The surface this binder covered was a patch of exposed strand edge and flanking loops, with a helix along one side, where hydrophobic side chains lay among acidic ones. It belongs to a DUF3846 domain-containing protein from an unclassified Nocardioides, and the binder was a nanobody. All structures and outcomes here were predicted by computer, and none was measured in an assay.

Target sequence: MIAMPLGISFPLDEREPRVLMRFDSLQDYQRAVGGYVEAISVGLDGMAFLGHDEAKLMGTPMNRRATLFWWLHQPPARQVDCINGPAVLIGPDTEDGETRDVPKSTWMLLFSTGKTFGVELQVVDSPKWHRNEADFDDFFEAALWAIELCMHRR

Starting nanobody: QVQLVESGGGLVQAGGSLRLSCAASGRNFSLLTVAWFRQAPGKEREFVAAVNHQGGTSYADSVKGRFTISRDNAKNTVFLQMNSLKPEDTAVYYCAATRRLELRDDESDYSYWGQGTQVTVSS

Folding the sequences together gives this model.
Amino acid sequence: MIAMPLGISFPLDEREPRVLMRFDSLQDYQRAVGGYVEAISVGLDGMAFLGHDEAKLMGTPMNRRATLFWWLHQPPARQVDCINGPAVLIGPDTEDGETRDVPKSTWMLLFSTGKTFGVELQVVDSPKWHRNEADFDDFFEAALWAIELCMHRR
Amino acid sequence: QVQLVESGGGLVQAGGSLRLSCAASGRNFSLLTVAWFRQAPGKEREFVAAVNHQGGTSYADSVKGRFTISRDNAKNTVFLQMNSLKPEDTAVYYCAATRRLELRDDESDYSYWGQGTQVTVSS
């Protein structure tokens, strides 16, 4: 049997947790997003989000958690575009062109409990990184803070 | 962003075969739905064949049984094997792609387009 890649479900309802799970077929993706599927490149390590290909036309609400993760890694999308509806984060292609698991570093980051997150920023054309003084106990709070700092401070 | 480059076009006698290639660049090739369209002089562009994420395929009735679309995800390439060619198959063949995962036969559903390759079938 061909490997079933590990992906991360991002439900639209933030009261529902993200779920690390294996996806075996297009039908699995269709079920998770609620219809026909479109891929949106994340940029980090070749990952992509899958979402409903008509989500914006149907007026489906923004998926805040998927959008923030996407914005963290795709500056041109920030405040210009968003991910709507239920979404699935998937891994990059293998050398054979099959989808790999979402990288361990990513799912460990998104599913960590009892950890705190800091924000580090690098100014364009500088090799130095600058750390903020605040710690965050939620990844998406840290991500929002980082994005806001980049948009306001450069 | 996805860039598509076609190759393999040329002149062939009726009854012959050609194999077109579409090399894709960009991220997540396995998540592209790729299709071939063709346009004969003075005619509207028409759907030829498509292959989706899972390797599912669809074909225009005029080519079914003669043409085979396939993909090689390791090489980021889609192929169109054209057998039993007829003068009516003479056209510019375009490779097109979309990040929509389901098979599509309408050119308006495709976001990325190659420059085309000429296929000429002589009688």
């Amino acid at each position: 049997m061909i490997a079933m890649p590990l992906g991360i479900s991002f439900p639209l309802d933030e009261r529902e947790p993200r779920v690390l799970m294996r996806f075996d077929s297009l039908q699995d993706y269709q079920r998770a997003v609620g219809g026909y599927v479109e891929a949106i490149s994340v940029g980090l390590d070749g990952m992509a989000f899958l979402g409903h290909d008509e989500a914006k036309l149907m007026g489906t609400p923004m998926n805040r958690r998927a959008t923030l993760f996407w914005w963290l890694h795709q500056p041109p999308a920030r405040q210009v575009d968003c991910i709507n509806g239920p979404a699935v984060l998937i891994g990059p292609d293998t050398e054979d062109g099959e989808t790999r698991d979402v990288p361990k570093s990513t799912w460990m980051l998104l599913f960590s409990t009892g950890k705190t997150f800091g924000v580090e920023l690098q100014v364009v054309d500088s090799p130095k990184w600058h750390r903020n003084e605040a710690d965050f106990d939620d990844f998406f709070e840290a991500a929002l803070w980082a994005i806001e700092l980049c948009m306001h401070r450069r | 962003q996805v860039q598509l480059v076609e190759s393999g076009g040329g002149l062939v006698q009726a009854g012959g075969s050609l194999r077109l290639s579409c090399a894709a660049s960009g991220r997540n090739f396995s998540l592209l739905t790729v299709a071939w369209f063709r346009q004969a002089p003075g005619k509207e562009r028409e759907f030829v064949a498509a292959v989706n994420h899972q390797g599912g395929t669809s074909y225009a009735d005029s080519v079914k049984g003669r043409f085979t679309i396939s993909r090689d995800n390791a090489k980021n390439t889609v192929f169109l094997q054209m057998n039993s060619l007829k003068p009516e198959d003479t056209a510019v063949y375009y490779c097109a792609a979309t990040r929509r995962l389901e098979l599509r036969d309408d050119e308006s559903d495709y976001s990325y387009w190659g420059q085309g390759t000429q296929v000429t079938v002589s009688s």

Residues are numbered sequentially along each chain, not by an antibody scheme. Each round made one swap in the parent, the best design up to that point.

Round 1 made F29I in CDR1, where the binder's Phe29 had hydrogen-bonded through its backbone to target Asp93. The variant came out far behind in the prediction, with no reliable pose. Isoleucine has the same backbone, so the ring may have been holding the loop in shape.

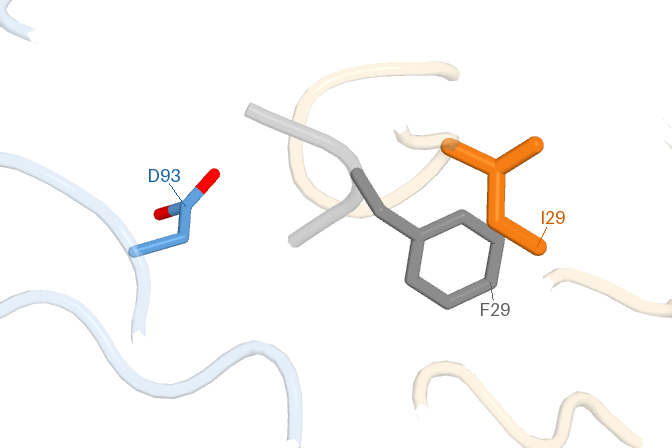
F29I is shown near target Asp93, with the old side chain gray, the new one orange and the target blue. Dashes in these pictures mark polar contacts in a single prediction; some don't hold up in repeat predictions, and the text doesn't count them.

Next door, round 2 tried N28F. The binder's Asn28 had made a hydrogen bond to the backbone of target Gly46. This design also fell far behind and could not be placed with confidence. Phenylalanine cannot make that side-chain bond, and it may have been too bulky.

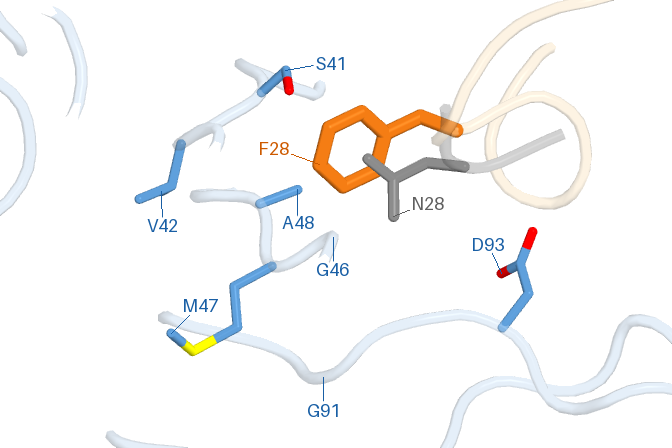
N28F is laid onto the parent's pose, near target Ser41, Gly46 and Ala48.

Round 3 moved to CDR2 with Q54I, replacing a glutamine that rested against target Leu26. The prediction put it behind the parent. No dependable pose emerged, which hints that a branched, nonpolar side chain suited this spot poorly despite the neighboring leucine.

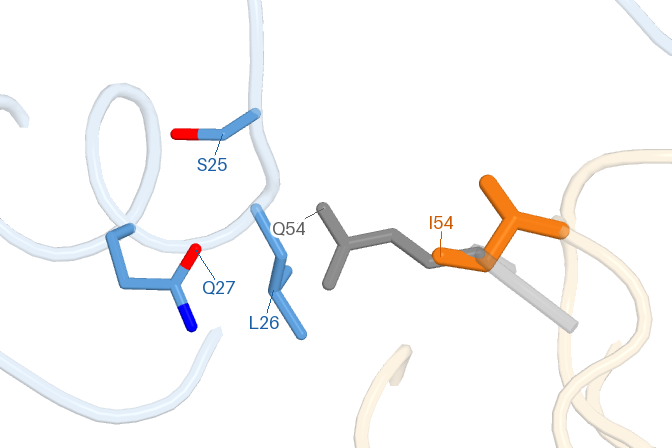
Q54I is shown with target Ser25, Leu26 and Gln27.

In round 4, N52Q lengthened a CDR2 side chain that only grazed target Leu26. It came out ahead in the prediction and became the parent. The glutamine also just grazed Leu26, so its contacts did not explain the gain.

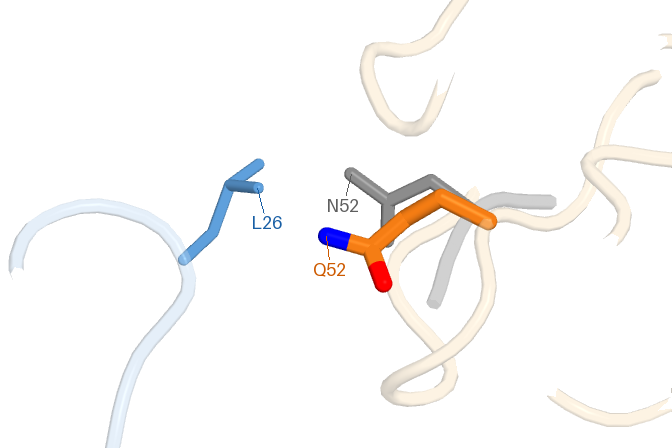
N52Q is shown beside target Leu26.

Round 5 tested F29L, with the binder's Phe29 now only brushing target Asp93. The variant landed far behind, without a trustworthy pose. Neither leucine nor isoleucine had replaced a ring that hardly met the target, which again suggested a structural role within the nanobody.

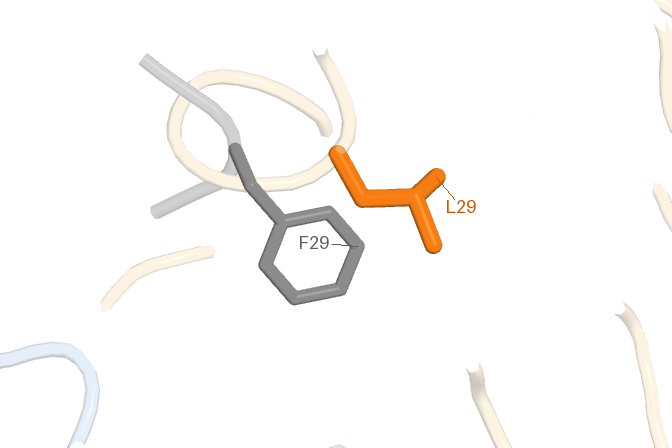
F29L is shown with no target residue close enough to draw.

H53A, in round 6, trimmed a CDR2 histidine that lay against target Leu26. The prediction placed it far behind. Alanine kept no steady contact, and the binder's Gln54 lost both its packing on target Ser25 and its hydrogen bond to the Leu26 backbone. The ring had probably helped seat this part of the loop.

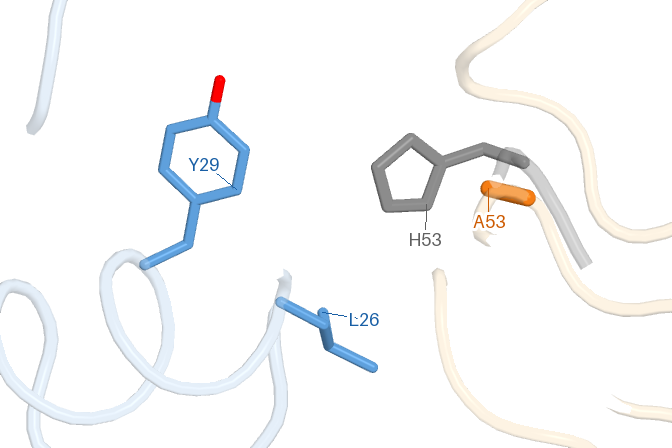
H53A is shown with target Leu26 and Tyr29.

Round 7 made L101V in CDR3. The binder's Leu101 had nestled against target Leu26, Val37 and Leu50, while pairing backbone to backbone with Val37. Valine came out far behind, and its pose was uncertain. Being shorter and branched close to the backbone, it probably could not reach into that hydrophobic cluster.

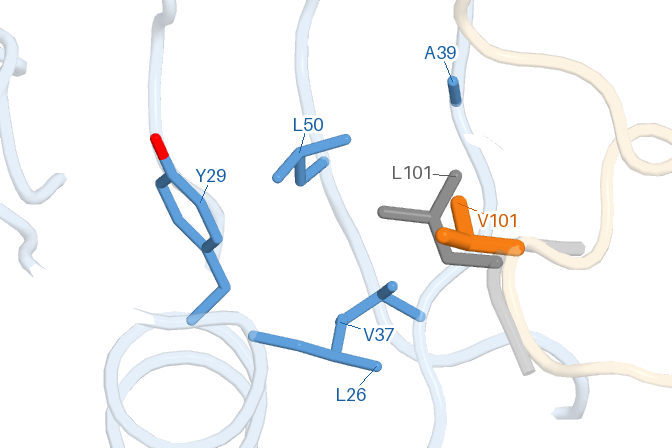
L101V is shown among target Leu26, Val37 and Leu50.

Round 8 tried Q54N, shortening the glutamine that touched target Ser25 and bonded to the Leu26 backbone. The result was about level, and the parent stayed. Asparagine made no lasting contact, so those interactions seemed dispensable. Set beside the isoleucine result, this suggested that polarity or shape mattered more than reach.

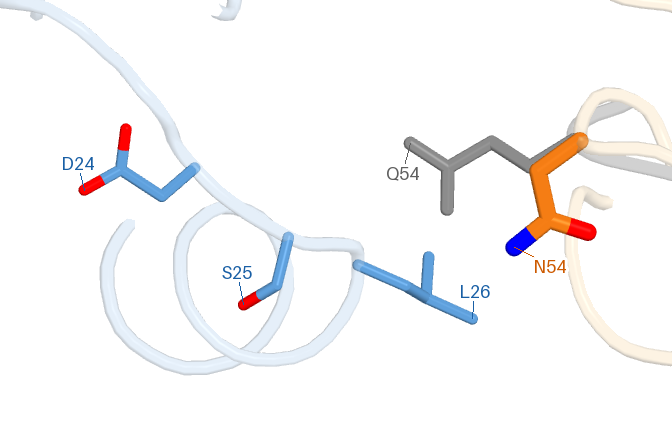
Q54N is shown with target Asp24, Ser25 and Leu26.

Round 9 repeated N28F on the newer parent, whose Asn28 hydrogen-bonded to target Ser41 as well as the Gly46 backbone. Once more it trailed far behind in the prediction. Again no reliable pose was found, consistent with a large nonpolar ring fitting badly in a small polar site.

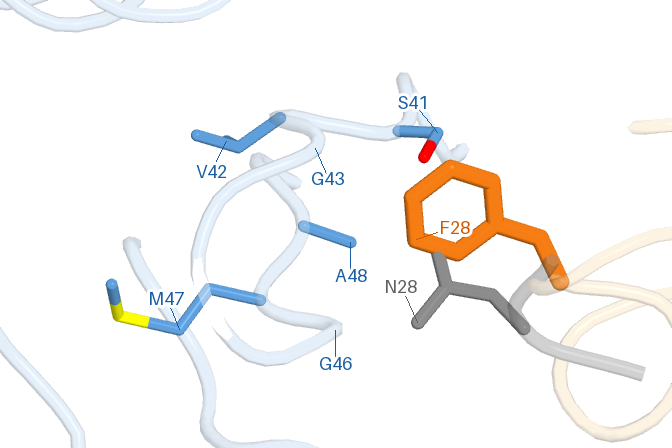
N28F is laid onto the parent's pose, near target Ser41, Gly43 and Gly46.

In round 10 came S30R, at a CDR1 serine that bonded to target Asp93 through both backbone and side chain. The variant came out ahead and was carried forward alongside N52Q. Arginine formed a salt bridge with Asp93, hydrogen-bonded to target Thr99 and the Gly91 backbone, and lay along Pro92, Asp93, Gly97, Glu98 and Thr99. Its length and positive charge likely suited this acidic loop, much of which serine could not reach.

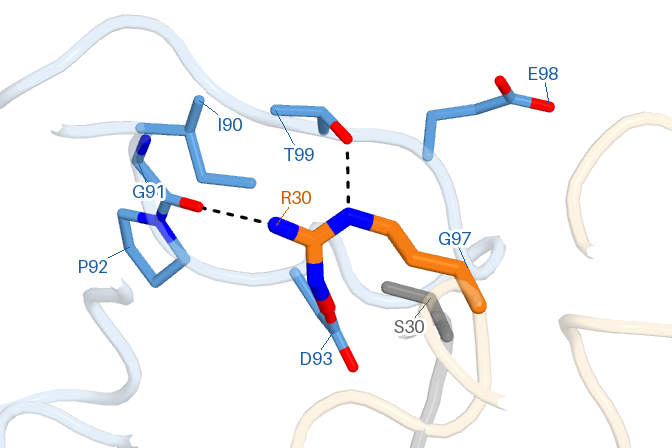
S30R is shown with target Gly91, Pro92, Asp93 and Thr99.

Round 11 made R27H, where the binder's Arg27 leaned on target Gly46. The prediction was essentially unchanged, so arginine was retained. Histidine barely reached target Ser41, while the binder's Arg99 gained a hydrogen bond to Ser41 and its Arg100 a salt bridge to target Asp53. Either those gains offset the loss, or this position contributed little.

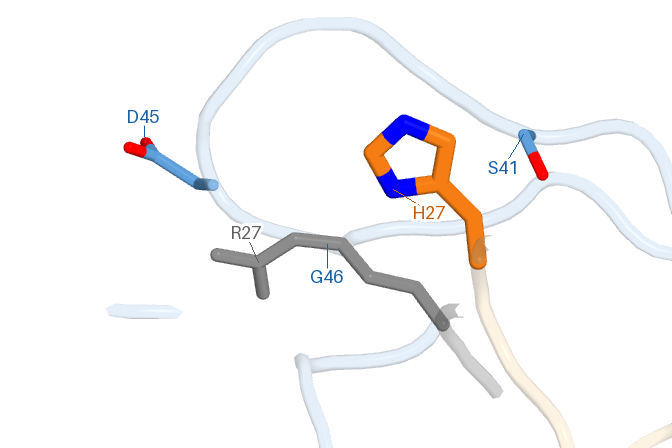
R27H is shown with target Ser41, Asp45 and Gly46.

Round 12 tested L101M, with the binder's leucine then touching target Leu26 and Val37 and pairing with the Val37 backbone. The two designs came out about even, and leucine stayed. Methionine preserved those contacts and reached target Leu50. The binder's Arg99 and Arg100 gained salt bridges to target Glu38 and Asp53, respectively, but its His53 slipped off Leu26. Unlike valine, methionine was apparently long enough for the cluster.

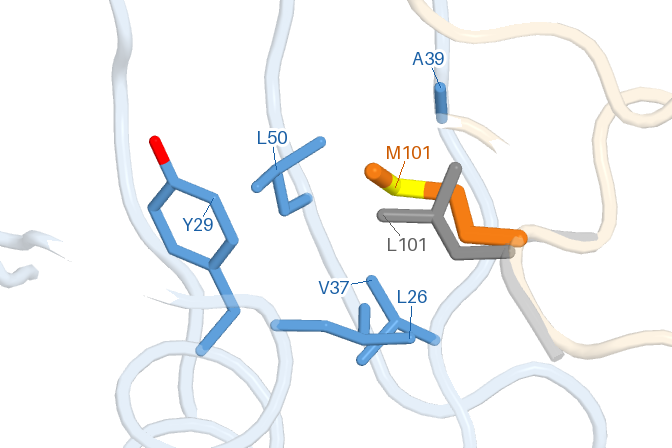
L101M is shown among target Leu26, Val37 and Leu50.

Round 13 introduced H53F, where the binder's histidine sat against target Leu26. Phenylalanine came out ahead in the prediction and joined the parent. It packed against both Leu26 and target Tyr29, and the binder's framework Asn73 gained a hydrogen bond to the backbone of target Gly97. A larger, less polar ring probably matched this hydrophobic helix face better.

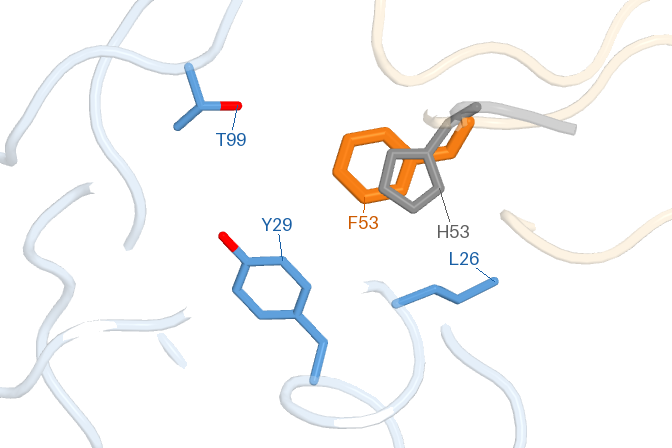
H53F is shown with target Leu26, Tyr29 and Thr99.

R104M, in round 14, replaced a CDR3 arginine that formed a salt bridge with target Asp53. It came out behind. Methionine scarcely touched the aspartate, and the binder's Arg30 lost its contact with target Gly97. Since methionine is also long and flexible, the missing charge was the likely cause.

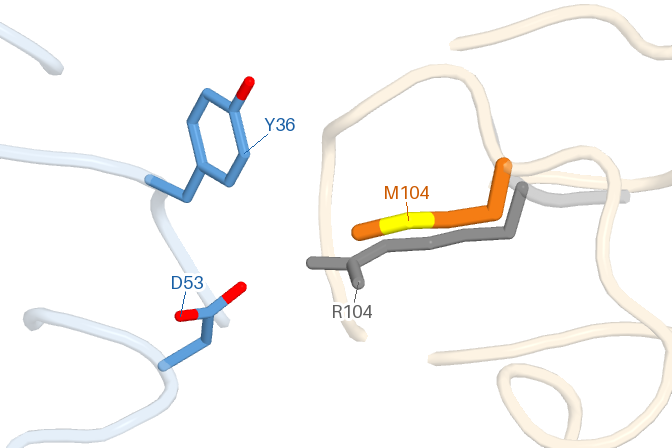
R104M is shown with target Tyr36 and Asp53.

Round 15 tried N28K, at the asparagine that touched target Gly46 and bonded to its backbone. The prediction left it far behind. Yet lysine kept that bond and packed on target Ser41 too, and the binder's Arg30 regained a salt bridge to Asp93 that the parent lacked. Meanwhile, the binder's Arg27 lost its hold on target Leu44, and Arg30 came away from Gly97. These shifts only partly explained so large a drop, but with the phenylalanine results they suggested that a compact side chain was needed.

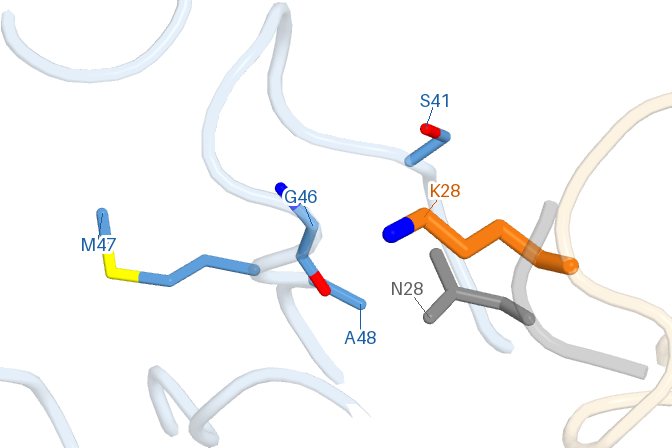
N28K is shown with target Ser41, Gly46, Met47 and Ala48.

Round 16 made F53T, exchanging the ring that covered target Leu26 and Tyr29. Threonine came out behind the parent and held no steady contact. The binder's Gln54 and Leu101 traded some contacts for others, and its Asn73 lost the bond to target Gly97. Like alanine, threonine was probably too small to reach the helix.

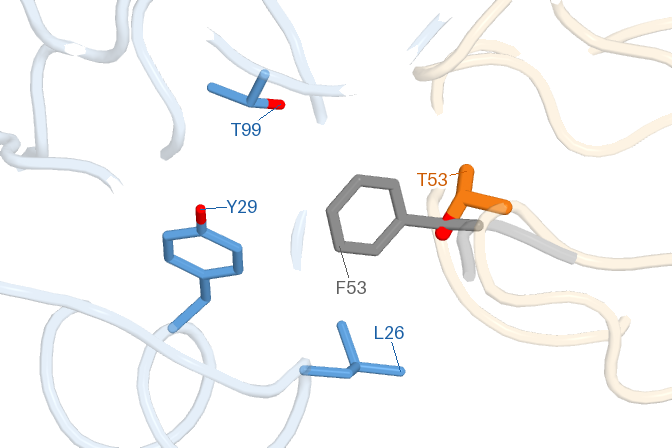
F53T is shown with target Leu26, Tyr29 and Thr99.

The best design overall carried S30R/N52Q/H53F. It came out far ahead of the starting nanobody in the prediction, with a confidently modelled interface.

Final nanobody: QVQLVESGGGLVQAGGSLRLSCAASGRNFRLLTVAWFRQAPGKEREFVAAVQFQGGTSYADSVKGRFTISRDNAKNTVFLQMNSLKPEDTAVYYCAATRRLELRDDESDYSYWGQGTQVTVSS

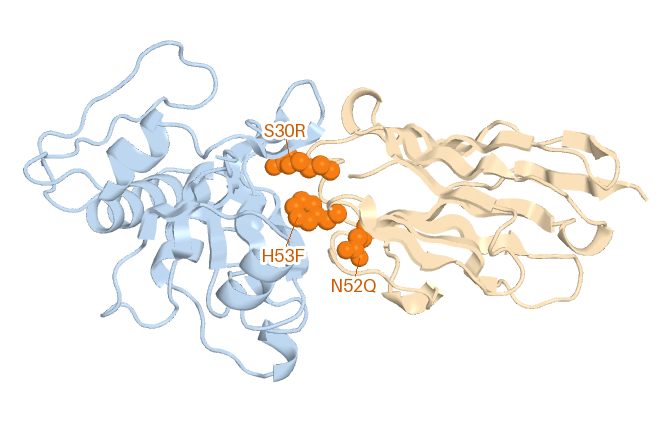
The final complex is shown with the target pale blue, the binder pale orange and the side chains that differ from the start as orange spheres.

For this target, the predictions favor a hydrophobic center with well-placed positive charges around it. The center was an aromatic ring at binder position 53, best as phenylalanine, against target Leu26 and Tyr29, together with leucine or methionine at binder position 101 against Leu26, Val37 and Leu50. Arginine was favored at binder position 30, along the acidic loop around target Asp93, and at 104, opposite target Asp53. The binder's Leu31 packed on target Ala39 and Ile90, and its Arg99 and Leu101 paired with the backbone of the target strand, though the importance of these contacts was not tested separately.

The predictions also favor keeping the binder's Asn28 and Phe29, glutamine over asparagine at 52, and either amide at 54, while position 27 tolerated histidine. They argue against long or bulky side chains at binder position 28, aliphatic replacements at 29, small residues at 53, isoleucine at 54, valine at 101 and loss of the charge at 104.